# Shaping a minibinder against proteasome subunit alpha type-6

A surface that mixes oily side chains, charged groups and exposed backbone poses a problem of chemical bookkeeping. Covering nonpolar groups is generally favorable, but a polar group stripped of its water needs a new partner, and everything must fit without crowding. A 72-residue minibinder faced such a surface on proteasome subunit alpha type-6 from Caenorhabditis elegans.

Target sequence: MSRGSSAGFDRHITIFSPEGRVYQVEYAFKAINSTNLTAVAVKGADAAVIAVQKRVPDSLIVADTVTSVYQISQSVGCCAIGMIPDAKFQIKRAQGEAASWKYKNGYDMPCELLAKKMADLNQYYTQNAEMRSLGCALLFISYDDEKGPEVYRVDPAGYYRGMKGVSVGVKQLPATSFLEKKIKKKSELTSTEAIELAIEALQTSLGIDVRSKDLEVVVVTKDNSKFTKLTSDQVEHHLNQIANRD

Starting binder: NSPEDKAQAALEKLMDNPGATKEEAKESMREIVSEEEVDKFFDILEKYQDEDDEEDFLMKIFREFVDYLESQ

All structures and outcomes came from computed predictions, compared by interface score, and none was measured. Each trial tested a mutation against the parent sequence, meaning the best design up to that point.

## 1. Q8->Y

The mutation Q8->Y, in binder helix 1, was predicted to be very harmful. Glutamine had hydrogen-bonded to the backbone of target V170 and rested against K171 and P174. With tyrosine, the binder could not be placed reliably, so no new contacts could be read. The ring may have been too bulky for this spot, and the parent sequence stayed.

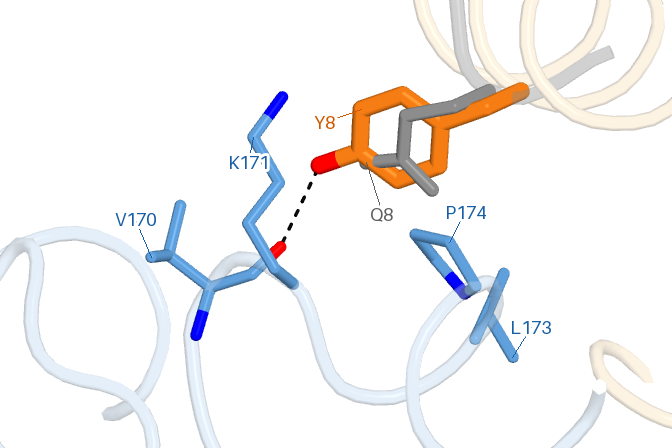
Binder Q8->Y beside target V170, K171, L173 and P174, with the old side chain gray, the new one orange and target residues blue. These views use one predicted model apiece and draw its polar contacts as dashes; only those that persist from model to model count as bonds in the text.

## 2. D52->Y

In a binder loop, D52->Y left predicted affinity about the same. Aspartate had only grazed target H12, whereas tyrosine lay against R3, H12 and I13 and hydrogen-bonded to R3. Elsewhere, some packing against target I15 and F16 disappeared, and binder D53 approached the similarly charged target D10. These gains and losses may have cancelled, and the mutation was not kept.

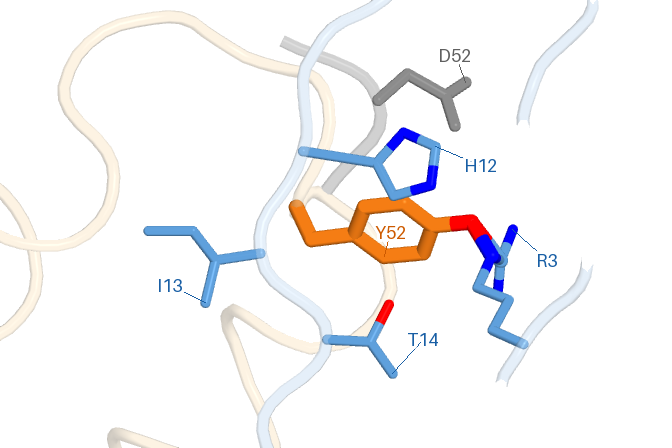
Binder D52->Y near target R3, H12, I13 and T14, with the old binder overlaid on the new pose.

## 3. F62->S

Predicted binding became far weaker with F62->S in binder helix 4. Phenylalanine had covered L173, P174 and S177 on a target helix, and the serine variant yielded no trustworthy arrangement of the complex. A small polar side chain probably could not replace the ring's broad nonpolar face. F62 was retained.

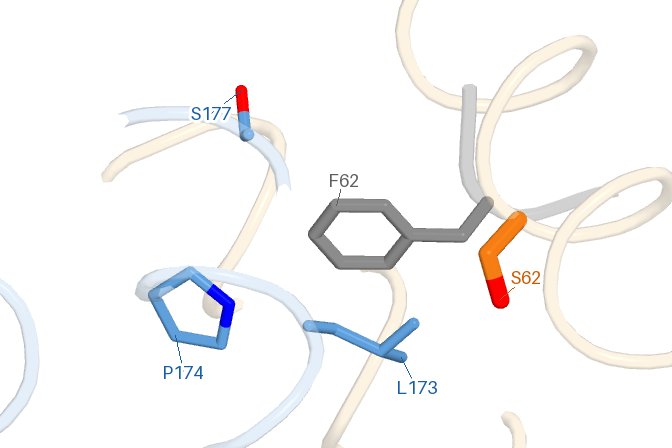
Binder F62->S with target L173, P174 and S177.

## 4. M15->S

M15->S, in binder helix 1, was predicted to be harmless but offered no gain. Methionine had leaned on target V25, while serine merely brushed V25, F29 and K30, and packing shifted elsewhere. The methionine contact therefore seemed to contribute little. The parent sequence was unchanged.

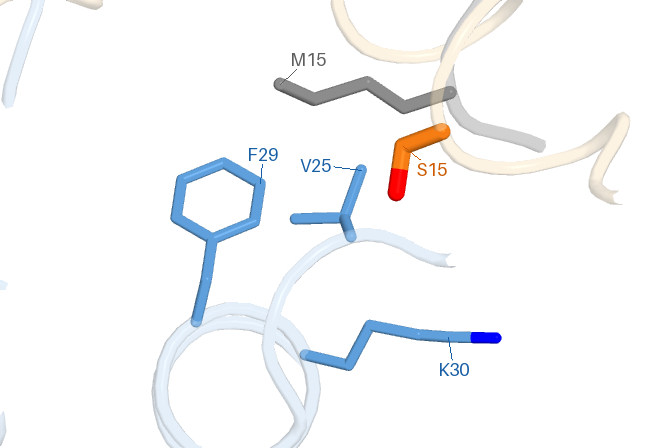
Binder M15->S with target V25, F29 and K30.

## 5. M15->F

At the same position, M15->F scored about level with the parent sequence and was not adopted. Phenylalanine met target V25 just as methionine had. Since a small polar residue and a large aromatic one fared alike, this position appeared tolerant.

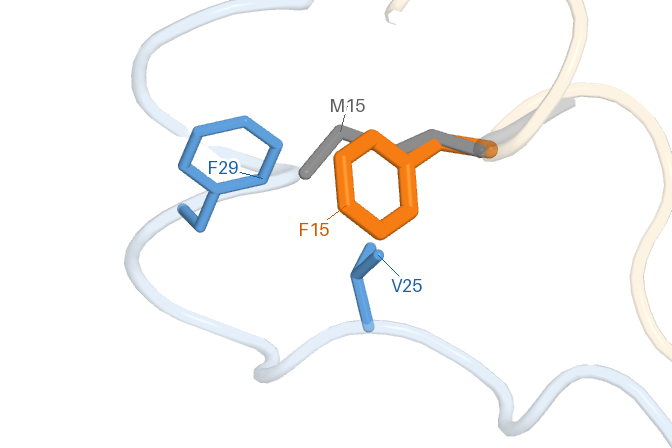
Binder M15->F beside target V25 and F29.

## 6. Q8->I

Q8->I, in binder helix 1, was far inferior by the score and was discarded. Glutamine's contacts with target V170, K171 and P174 gave way to a complex too uncertain to interpret. Isoleucine branches near the backbone and tyrosine carries a rigid ring, so both results suggested a preference for a slender, flexible, polar side chain. They did not separate shape from hydrogen bonding.

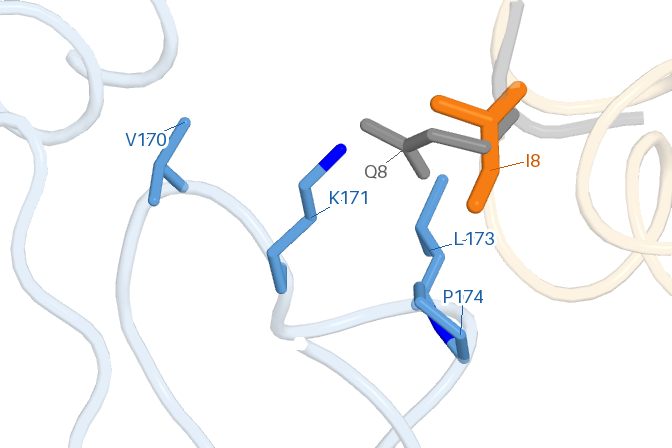
Binder Q8->I with target V170, K171, L173 and P174.

## 7. E55->V

Predicted affinity hardly moved with E55->V in binder helix 4. Glutamate had formed salt bridges with target R153 and R161, while valine simply sat against R153. Meanwhile, binder D53 paired with target R161, and binder E51 made a backbone hydrogen bond with target I13. This rearrangement may have compensated for the lost charge. The mutation was not carried forward.

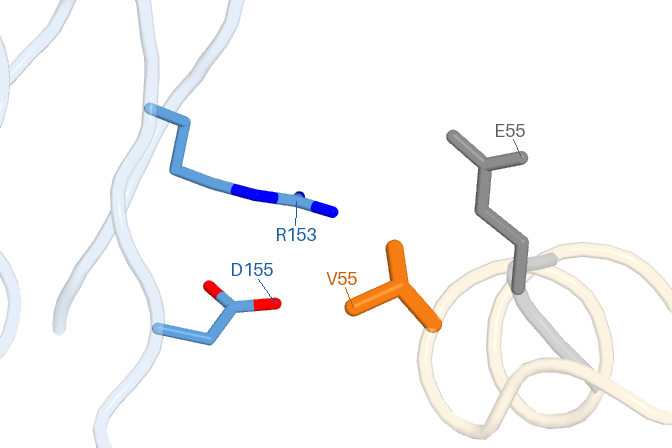
Binder E55->V near target R153 and D155, with the old binder superimposed on the new pose.

## 8. E4->A

E4->A, early in binder helix 1, probably lowered predicted affinity. Glutamate had made a salt bridge with target K181, whereas alanine scarcely reached P174. The charge pair may have been useful, although the outcome was uncertain and other contacts also moved. E4 stayed.

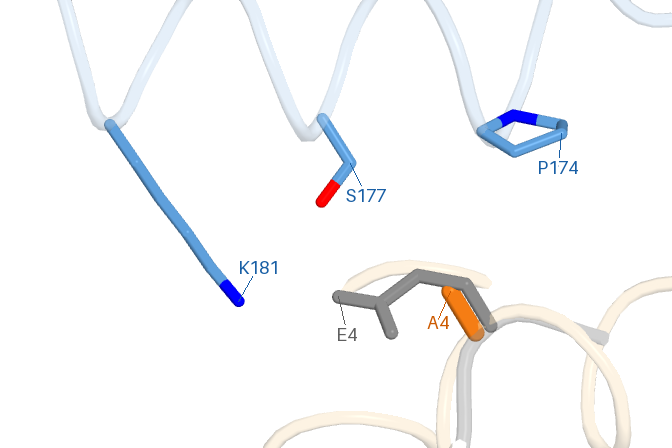
Binder E4->A with target P174, S177 and K181.

## 9. E12->D

E12->D, also in binder helix 1, was predicted to be helpful and entered the parent sequence. Glutamate had formed a salt bridge with target K171, but aspartate, one carbon shorter, had no persistent target contact. The hydrogen bond from binder Q8 to target V170 also vanished, as did the salt bridge from binder E55 to target R153.

These losses did not explain the improvement. They did suggest that the earlier results at binder Q8 involved more than a missing hydrogen bond.

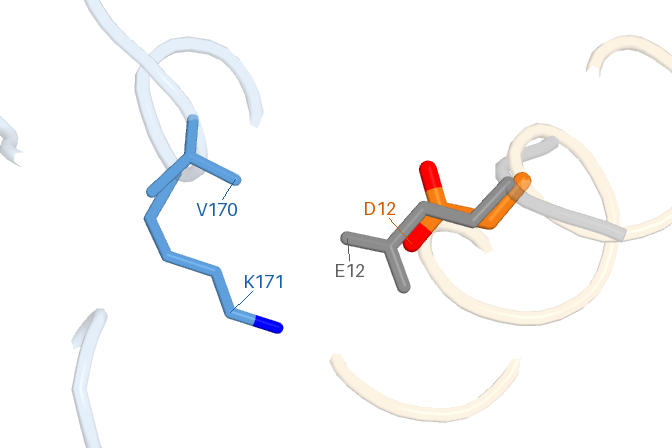
Binder E12->D beside target V170 and K171.

## 10. P18->N

P18->N, in the loop after binder helix 1, scored below the new parent sequence and was dropped. Proline had rested on target Q24. Asparagine kept that contact and added a hydrogen bond to its backbone, but binder L14 and F57 lost their hold on target I15. Proline restricts backbone motion, and that stiffness may have been worth more than the added bond.

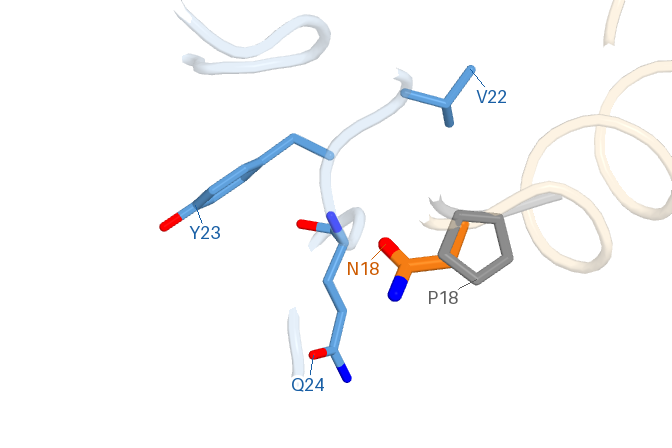
Binder P18->N with target V22, Y23 and Q24.

## 11. F57->M

With F57->M in binder helix 4, predicted binding was weaker. Phenylalanine had spanned target I13 and I15, while methionine kept only I15. Despite new contacts elsewhere, the flexible chain seemed a poorer cover for these isoleucines than a flat ring. F57 remained.

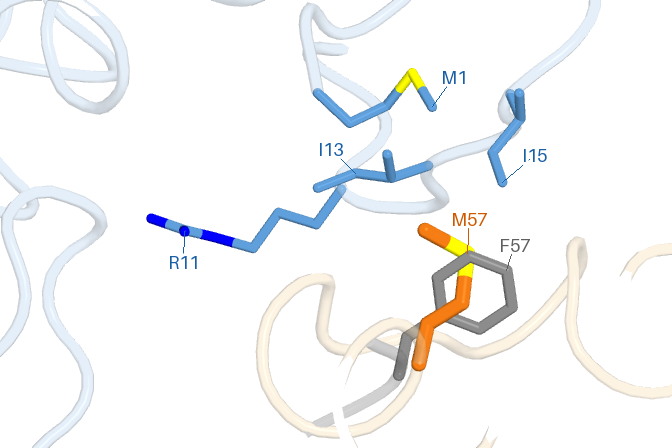
Binder F57->M among target M1, R11, I13 and I15.

## 12. G19->W

The binder loop mutation G19->W scored far below the parent sequence and was rejected. Glycine's backbone had hydrogen-bonded with target R21 and V22, and with tryptophan no dependable binding geometry emerged. Glycine permits close approach and unusual backbone angles, either of which a large side chain could have prevented.

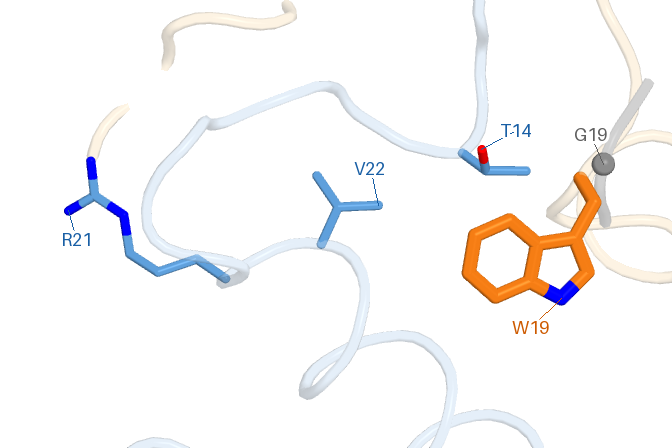
Binder G19->W near target T14, R21 and V22.

## 13. E55->F

E55->F, in binder helix 4, gave higher predicted affinity and was carried forward alongside E12->D. In this parent sequence, glutamate only skimmed target R11. Phenylalanine settled against target R153, V166, Q172 and T176, while binder E51 and D52 gained backbone hydrogen bonds to target I13 and Y159, respectively.

Arginine offers a flat face and a hydrocarbon stem as well as a charge, so it can suit an aromatic neighbor. The ring plausibly filled space that valine could not reach, although valine had been tested in an earlier parent sequence.

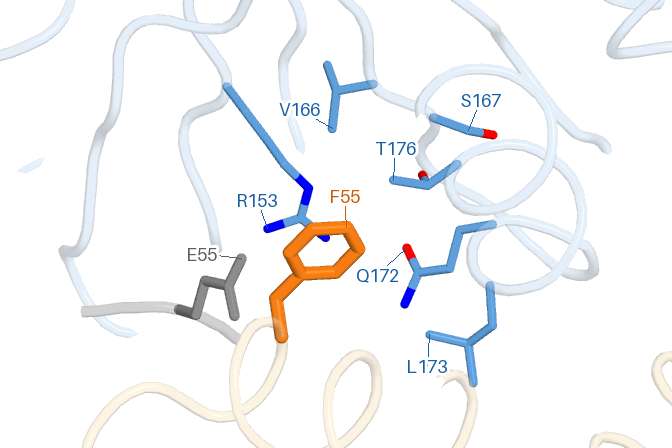
Binder E55->F among target R153, V166, Q172 and T176, with the old binder overlaid on the new pose.

## 14. F42->M

F42->M, in binder helix 3, was superior by the score and was kept. Both side chains lay against target F16, so the contacts alone gave no explanation. Flexible methionine may have fitted the target ring more comfortably.

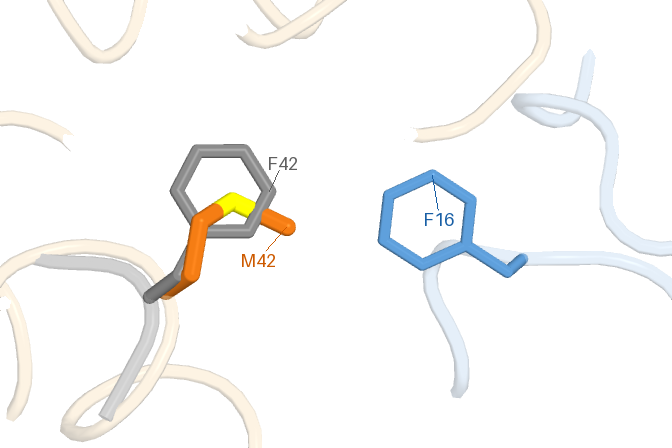
Binder F42->M beside target F16.

## The resulting design

The best design combined E12->D, E55->F and F42->M, and its predicted binding was far stronger than that of the starting binder.

Final binder: NSPEDKAQAALDKLMDNPGATKEEAKESMREIVSEEEVDKFMDILEKYQDEDDEFDFLMKIFREFVDYLESQ

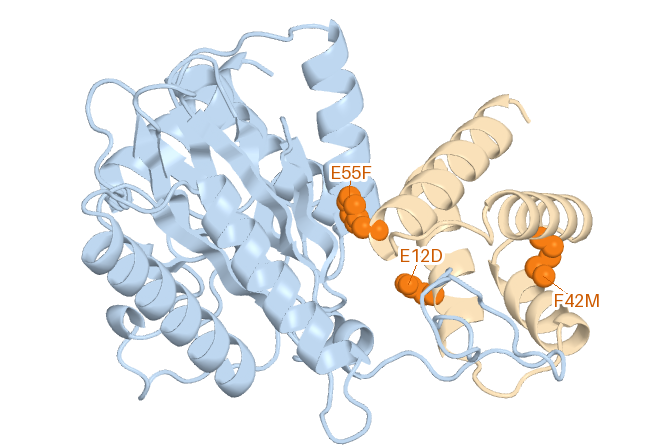
The whole final complex, with the target pale blue, the binder pale orange and the side chains that differ from the start as orange spheres.

## What the target asked of a binder

The predictions favored aromatic side chains along binder helix 4: F55 against the target patch around R153 and V166, F57 across I13 and I15, and F62 over L173, P174 and S177. Beside target F16, however, they preferred methionine to phenylalanine at binder position 42.

In the binder loop meeting target R21 to Q24, they favored rigid P18 and tiny G19, whose backbone made the hydrogen bonds. In binder helix 1, they favored glutamine at 8, aspartate over glutamate at 12, and probably glutamate at 4, opposite target K181. Binder positions 15 and 52 tolerated the replacements tried.

The binder changes to avoid, by these predictions, were above all a ring or branched hydrophobe at 8, bulk at 19 and a small polar residue at 62, followed by asparagine at 18 and methionine at 57. An extra hydrogen bond or salt bridge was not, by itself, a reliable sign of stronger predicted binding.